The starting design is an 85-residue helical minibinder set against its target, an RNA polymerase sigma-70 region 4 domain-containing protein.

Starting design: SKKEVIEKFNIMDYYYDLYIDLGYSEDAKKLLYQAAYEVAEAIKEFLGQDEAADAFFEAFEEALNSGSLDFDDVDVSFDDILRAN

Target: MEIKTLIRLLKNYKENKATLNIRLKELKNKRIELKNLVVDTSISGINYDTEGIHSKNTISDRTGNAILKEDNRKIKLEEDIAKLEEEIRKLRKDVETVDDRLEILTYKEKQLLIARYIEECSYADIGNRIYYQLYSETRSEDTIQRMINRALKKVSKI

This is the structural model for those sequences.
Amino acid sequence: MEIKTLIRLLKNYKENKATLNIRLKELKNKRIELKNLVVDTSISGINYDTEGIHSKNTISDRTGNAILKEDNRKIKLEEDIAKLEEEIRKLRKDVETVDDRLEILTYKEKQLLIARYIEECSYADIGNRIYYQLYSETRSEDTIQRMINRALKKVSKI
Amino acid sequence: SKKEVIEKFNIMDYYYDLYIDLGYSEDAKKLLYQAAYEVAEAIKEFLGQDEAADAFFEAFEEALNSGSLDFDDVDVSFDDILRAN
Repeated sequence: MEIKTLIRLLKNYKENKATLNIRLKELKNKRIELKNLVVDTSISGINYDTEGIHSKNTISDRTGNAILKEDNRKIKLEEDIAKLEEEIRKLRKDVETVDDRLEILTYKEKQLLIARYIEECSYADIGNRIYYQLYSETRSEDTIQRMINRALKKVSKI
Repeated sequence: SKKEVIEKFNIMDYYYDLYIDLGYSEDAKKLLYQAAYEVAEAIKEFLGQDEAADAFFEAFEEALNSGSLDFDDVDVSFDDILRAN
């Protein structure tokens, strides 16, 4: 994987993870709506086999229109669900790529990449605050940048 | 000089990346090892003593041979040398 691509995935991680959680909730709601629609159509569809003997065309036309209208709603819901599933697949792939690749790093390296690209801290802030919080020592910007560049290199080569 | 120490360390950084890019080849490992030795020699000349350079090179050898390629102690050792001088 190119380092530019890895950095983009890291920078987008927070937004992608939040969007993924939102789309998962939307998918759940759409699936419930589809399930309820199928149940309602089944109940209202009793006695279709007798329509050929039916003496009132207006009643048969209204029943036929109701069935066609419910089929159109079902098709729309199924299309919405398919679109959500494809978006979720793409988001999940990007989020899991970051999670999986970061697992090859030491705790220190992982925390430095999170601070730099997910939390968007400067090298100076990382060296003076975050490194101090973790290890009770400060590090120069150049050393922090070097540690981050090494971590990116290892993760990108996988 | 301090400038020369920094220049040699930057060359070692380049060979670190090359070692990874070439799939951890033995040829690239030898070049990285040589680059780190040159850093250690530059540190000896800069400080006029062996102790910090030997500690740097020991951290390098441990990191290179660990299989994890965890250069945190190498980077810390170098930072300490530059900040103390």

The binder's first and fourth helices face a largely positive surface. The first lies along target Arg146, Arg150, Lys153 and Lys157, while the fourth reaches from Arg150 past Thr143 to a loop carrying Arg139. Residues numbered above 100 always belong to the target. All structures and binding effects here are computed, and none is measured.

Q: The first trial puts alanine in place of Asp17, which rests against target Lys153, and leucine in place of Phe78, which grazes Arg146. What happens?

A: The design ranks worse. Both new residues keep those contacts, and binder Asp72 gains one with Met147, but Asp75 stops packing against Arg150. Removing a negative charge beside a lysine may contribute.

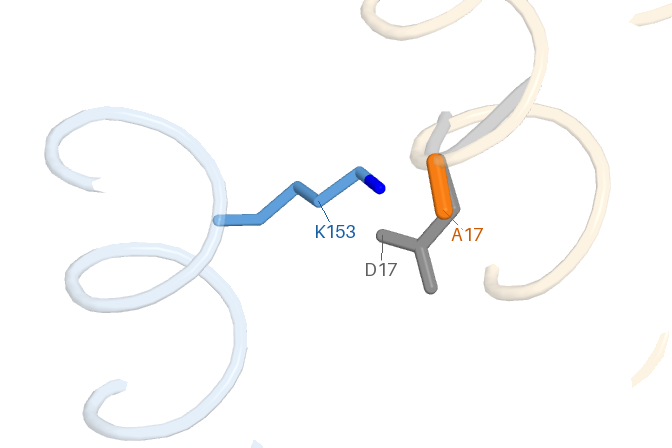
Alanine (orange) in place of Asp17 (gray), with target Lys153 (blue). The close-ups each come from a single predicted structure, whose polar contacts are dashed; only those that persist from model to model count as bonds in the text.

Q: Asp13 forms salt bridges with target Arg146 and Arg150, and Ile20 lies against Lys153 and Lys157. What about glutamate in place of Asp13 and threonine in place of Ile20?

A: The pair is predicted to impair binding. Glu13 keeps both bridges, Thr20 trades packing for hydrogen bonds to Lys157, and binder Asp75 no longer nestles against either arginine. The new polar contacts may not repay the lost packing.

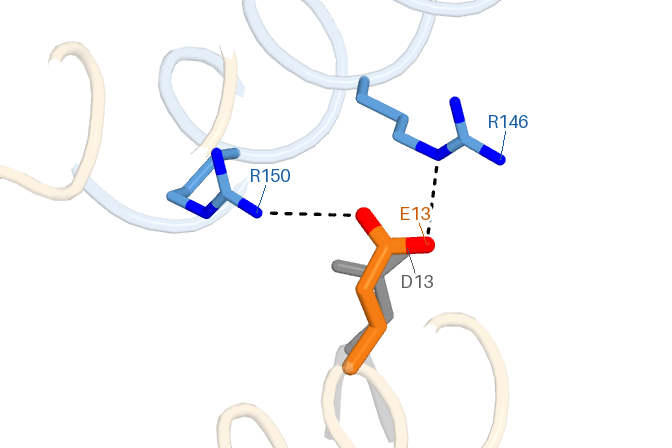
Glutamate in place of Asp13, with target Arg146 and Arg150.

Q: Suppose we put aspartate in place of Asn10, glutamate in place of Ile20 and glutamine in place of Asn85? Asn10 brushes target Arg146, Ile20 meets the two lysines, and Asn85 has no stable target partner.

A: This ranks worse, so the starting design stays. Glu20 pairs with Lys157, but the binder shifts, separating Asp13 and Tyr16 from Arg150 and breaking the bridge from Asp21 to Lys153. Those losses probably outweigh the gains.

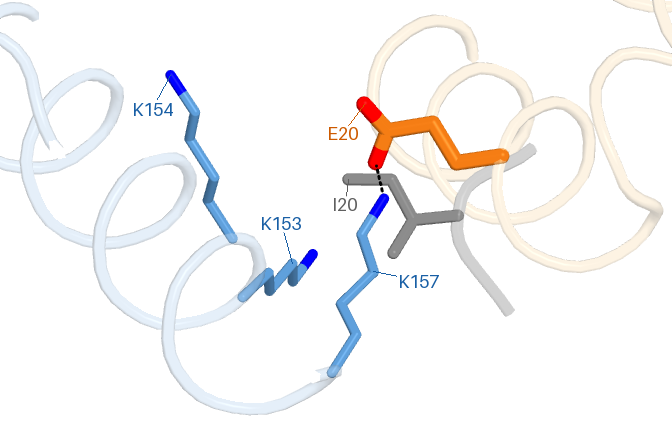
Glutamate in place of Ile20, with target Lys153, Lys154 and Lys157.

Q: Asp17 leans on target Lys153, and Phe71 on Arg150. How do glutamate in place of Asp17 and methionine in place of Phe71 fare?

A: They are predicted to improve binding, and both carry forward. Each keeps its partner, so the contacts do not explain the gain. Flexible side chains may simply fit these long basic residues more comfortably.

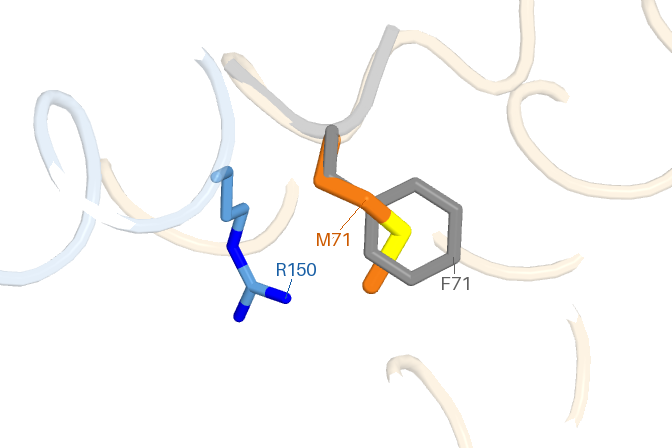
Methionine in place of Phe71, with target Arg150.

Q: Glu7 has no lasting target contact, Phe9 lies against Arg146, and Val76 against Arg139. What follows from aspartate in place of Glu7, methionine in place of Phe9 and isoleucine in place of Val76?

A: The result ranks better and becomes the best design so far. Met9 stays on Arg146, where Asp13 also packs, and Ile76 reaches Met147 as well as Arg139. Isoleucine's extra carbon plausibly adds hydrophobic contact, though its share is not isolated.

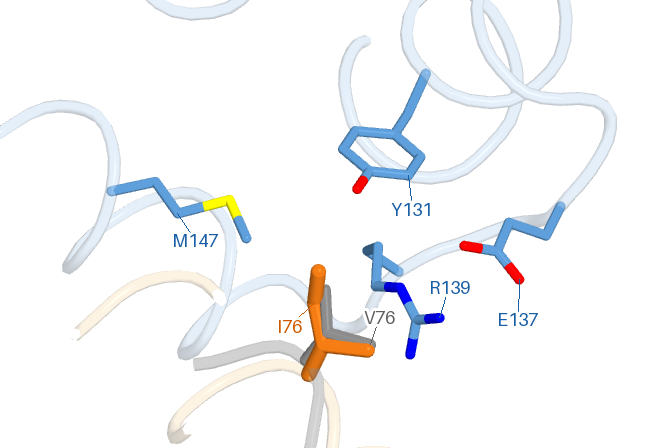
Isoleucine in place of Val76, with target Tyr131, Glu137, Arg139 and Met147.

Q: Next come tryptophan in place of Asn10, glycine in place of Glu38 and leucine in place of Ala59. Only Asn10 engages the target, now through a hydrogen bond to Arg146. What do you expect?

A: Together they are predicted to boost binding, and all three join the best design so far. Trp10 spreads over Asp142, Gln145 and Arg146 and hydrogen-bonds to Asp142, while binder Asp75 gains a hydrogen bond to Thr143. The broad indole ring is a likely contributor, although Gly38 and Leu59 could act through the fold.

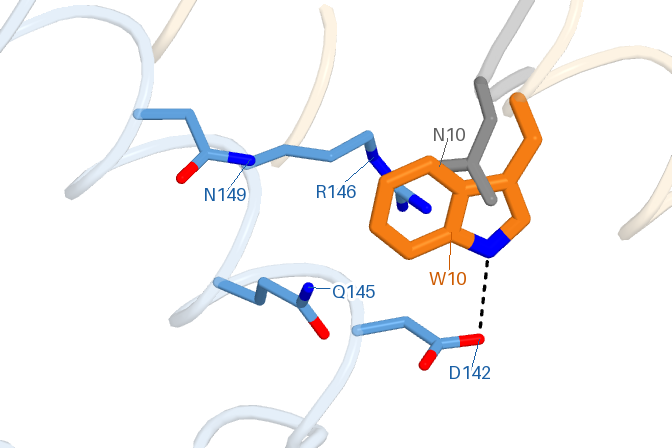
Tryptophan in place of Asn10, with target Asp142, Gln145, Arg146 and Asn149.

Q: What about glycine in place of Ala52 and asparagine in place of Asp54, two third-helix positions off the interface?

A: The design ranks far worse. Neither new residue engages the target, yet Trp10 loses its packing with Asp142, and Asp72 with Lys108. Glycine may loosen the helix, an indirect effect that the contacts cannot establish.

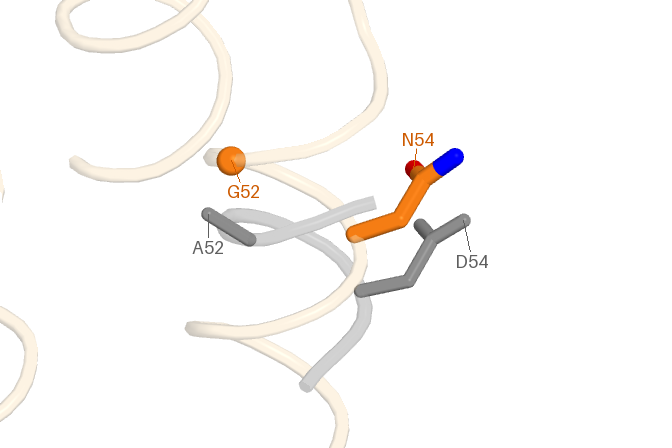
Glycine in place of Ala52 and asparagine in place of Asp54, with no target residue close enough to draw.

Q: Glu17 touches target Lys153, Asp21 forms a salt bridge with it, and Asp75 bridges Arg146 and Arg150 while hydrogen-bonding to Thr143. What if we put aspartate in place of Glu17, alanine in place of Asp21 and asparagine in place of Asp75?

A: This is predicted to diminish binding sharply, and the binder cannot be placed reliably. Asparagine keeps aspartate's shape without its charge, so lost salt bridges at 75 and 21 are a reasonable suspicion.

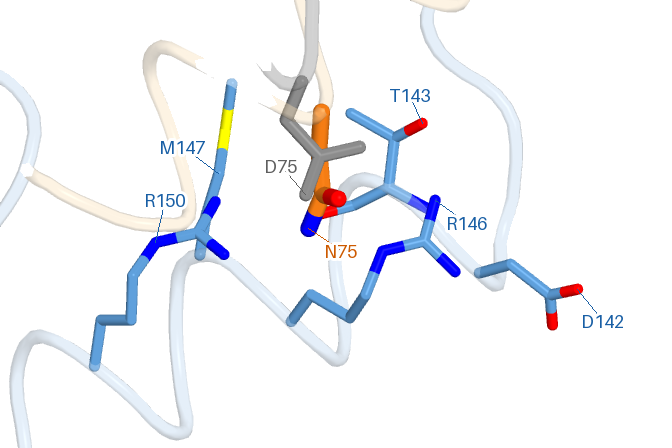
Asparagine in place of Asp75, laid onto the earlier pose near target Thr143, Arg146 and Arg150.

Q: Asp13 and Asp75 both lie against target Arg146 and pair with Arg150. How does the design respond to serine in place of Asp13 and glutamate in place of Asp75?

A: It ranks far worse, with no trustworthy arrangement to inspect. Serine removes one charge and glutamate moves another outward, either of which could upset the pairing with the arginines.

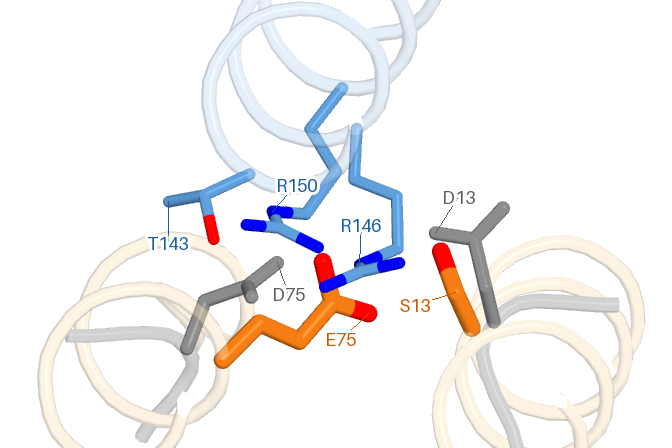
Glutamate in place of Asp75 and serine in place of Asp13, overlaid on the earlier pose with target Thr143, Arg146 and Arg150.

Q: Asp13 bridges to target Arg150, Asp72 now bridges to Lys108 and Arg150, and Arg83 hydrogen-bonds to the backbone of Thr138. What of glutamine in place of both Asp13 and Asp72, with threonine in place of Arg83?

A: These substitutions are predicted to impair binding severely, leaving the binder's position uncertain. Neutralizing two partners of Arg150 is a plausible cause.

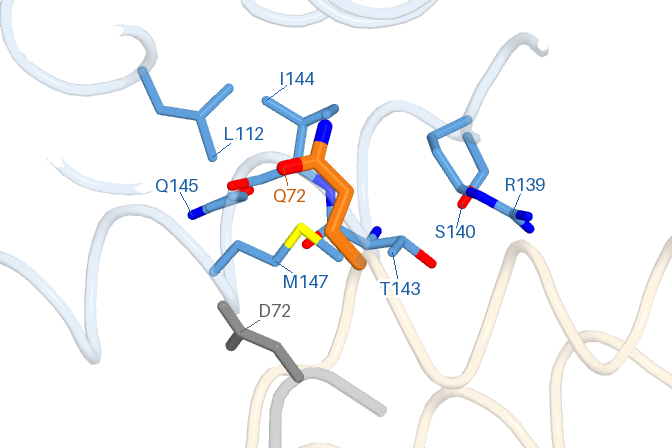
Glutamine in place of Asp72, set on the earlier pose with target residues including Arg139, Thr143 and Met147.

Q: Consider phenylalanine in place of Asp13, tryptophan in place of Tyr16 and methionine in place of Ile76. Asp13 and Tyr16 both meet target Arg150, while Ile76 covers Arg139 and Met147. Which way does this go?

A: The variant ranks far worse. Met76 keeps both partners, but Phe13 only skims Arg150, Trp16 makes no stable contact, and Trp10 lets go of Asp142 and Gln145. The added bulk and missing charge may unseat the first helix.

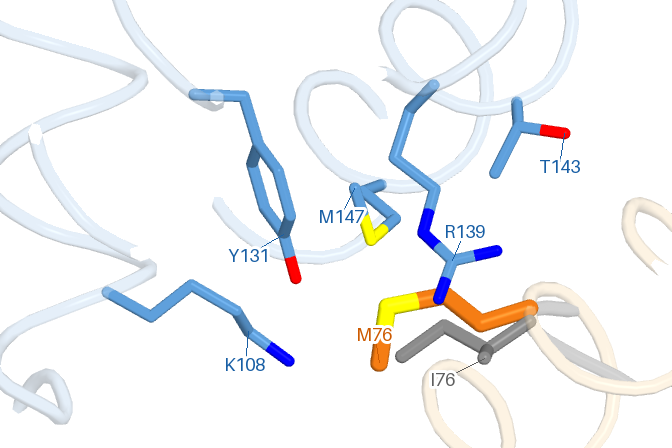
Methionine in place of Ile76, with target residues including Arg139, Thr143 and Met147.

Q: Glu17 sits against target Lys153, and Asp80 forms a salt bridge with Arg139. What do lysine in place of Glu17 and glutamate in place of Asp80 do?

A: They are predicted to diminish binding greatly, and no dependable complex emerges. Repulsion between Lys17 and Lys153 seems likely, though the longer acid at 80 may also matter.

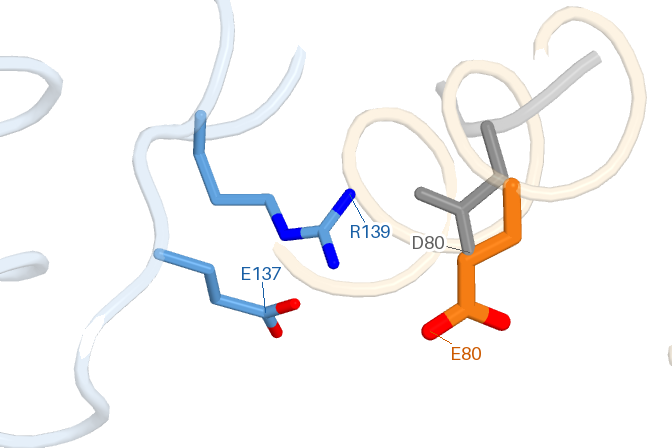
Glutamate in place of Asp80, superimposed on the earlier pose with target Glu137 and Arg139.

Q: Ile6 just reaches target Asp142, while Asp79 bridges to Arg139 and hydrogen-bonds to Ser140 and Thr143. How about glutamate in place of Ile6 and serine in place of Asp79?

A: This trial ranks worse. Glu6 gains a salt bridge to Arg146 but sits near the negative Asp142, and Ser79 hardly reaches Arg139 or Thr143. Short, neutral serine apparently cannot sustain the aspartate's network.

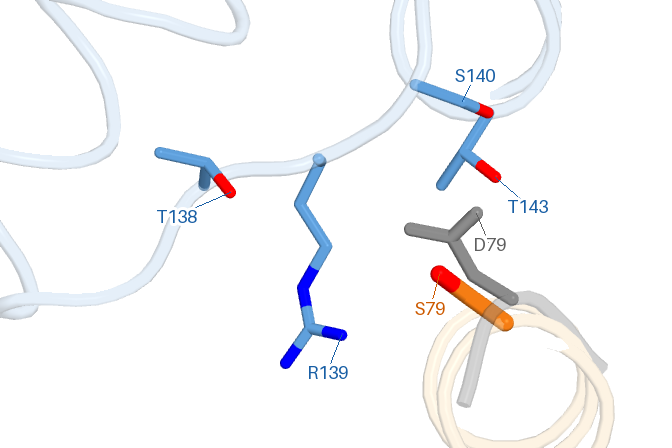
Serine in place of Asp79, with target Thr138, Arg139, Ser140 and Thr143.

Q: Three binder residues touching target Arg150 change together: glutamate in place of Asp13, glutamine in place of Tyr16 and tyrosine in place of Asp72. What is your guess?

A: The combination is predicted to impair binding heavily, and its contacts are too uncertain to read. Arg150 presumably loses both an acidic partner and an aromatic surface.

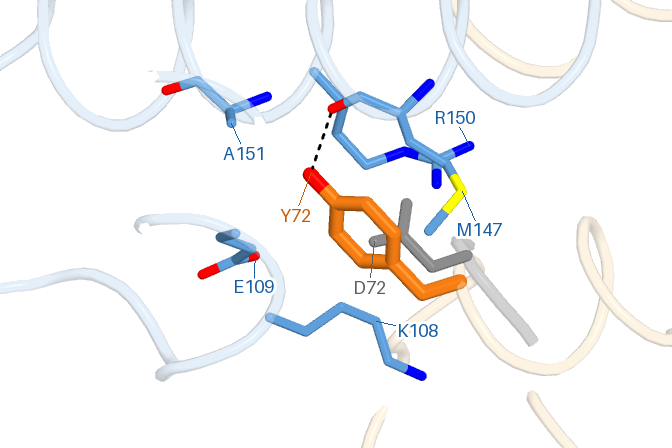
Tyrosine in place of Asp72, with target Lys108, Glu109, Met147, Arg150 and Ala151.

Q: What happens with alanine in place of Val5, leucine in place of Met12 and lysine in place of Tyr24, where no old residue consistently touches the target?

A: The design ranks about the same, and the substitutions are not kept. The new residues also stay off the interface. Elsewhere, Met71 gains a backbone hydrogen bond and Trp10, Asp21 and Asp75 lose polar contacts, with little net effect.

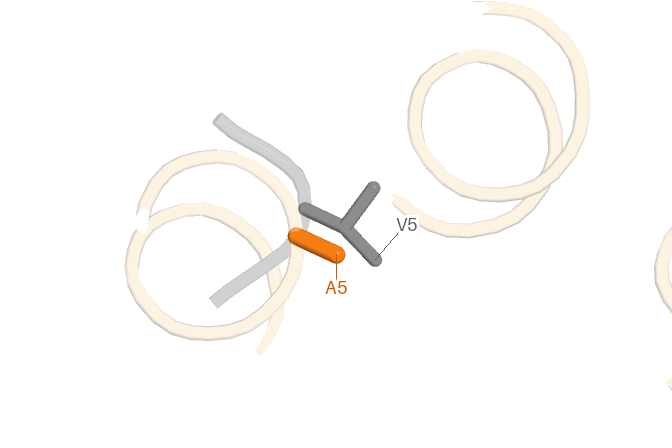
Alanine in place of Val5, with no target residue near enough to show.

Q: Glu17 rests on target Lys153, and Phe78 lightly touches Arg146. What comes of arginine in place of Glu17 and tyrosine in place of Phe78?

A: The pair ranks far worse, without a reliable placement. As with lysine at 17, a positive charge facing Lys153 is the likely problem, though neither trial tests it alone.

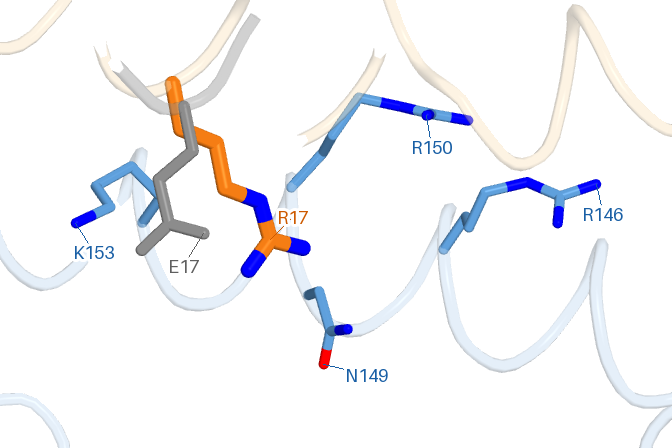
Arginine in place of Glu17, laid onto the earlier pose with target Arg146, Asn149, Arg150 and Lys153.

The best design overall comes from the sixth trial and ranks far better than the start, with a confidently predicted interface. It carries Asp7, Met9, Trp10, Glu17, Gly38, Leu59, Met71 and Ile76.

Final design: SKKEVIDKMWIMDYYYELYIDLGYSEDAKKLLYQAAYGVAEAIKEFLGQDEAADAFFELFEEALNSGSLDMDDVDISFDDILRAN

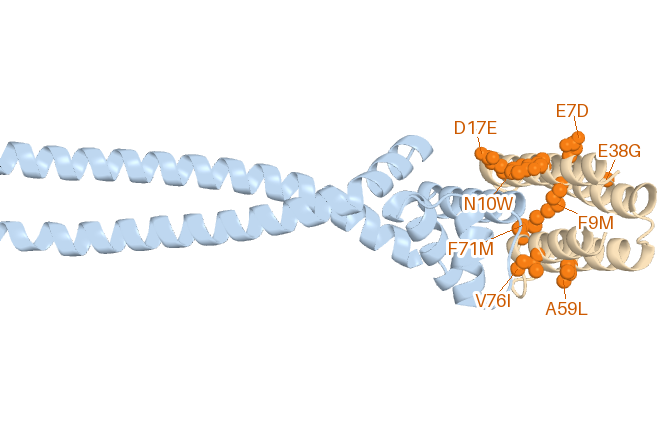
The final complex, with the target pale blue, the binder pale orange and the substituted side chains as orange spheres.

What, then, does this target want? The predictions favor two helices presenting acids to its basic face: binder aspartates at 13, 72 and 75 around Arg150, at 79 and 80 by Arg139, and at 21 by Lys153, which also meets Glu17. Among these charges they favor close packing, with tryptophan at 10 across Asp142, Gln145 and Arg146, methionine at 9 on Arg146, Tyr16 and Met71 on Arg150, Ile20 on Lys157, and Ile76 against Arg139 and Met147.

Because the substitutions come in groups, each individual preference remains an inference. With that caution, the predictions argue against neutralizing the central aspartates, lengthening those at 13 and 75, placing a positive charge at 17, making 20 polar, crowding 13 and 16 with larger rings, or putting glycine at 52.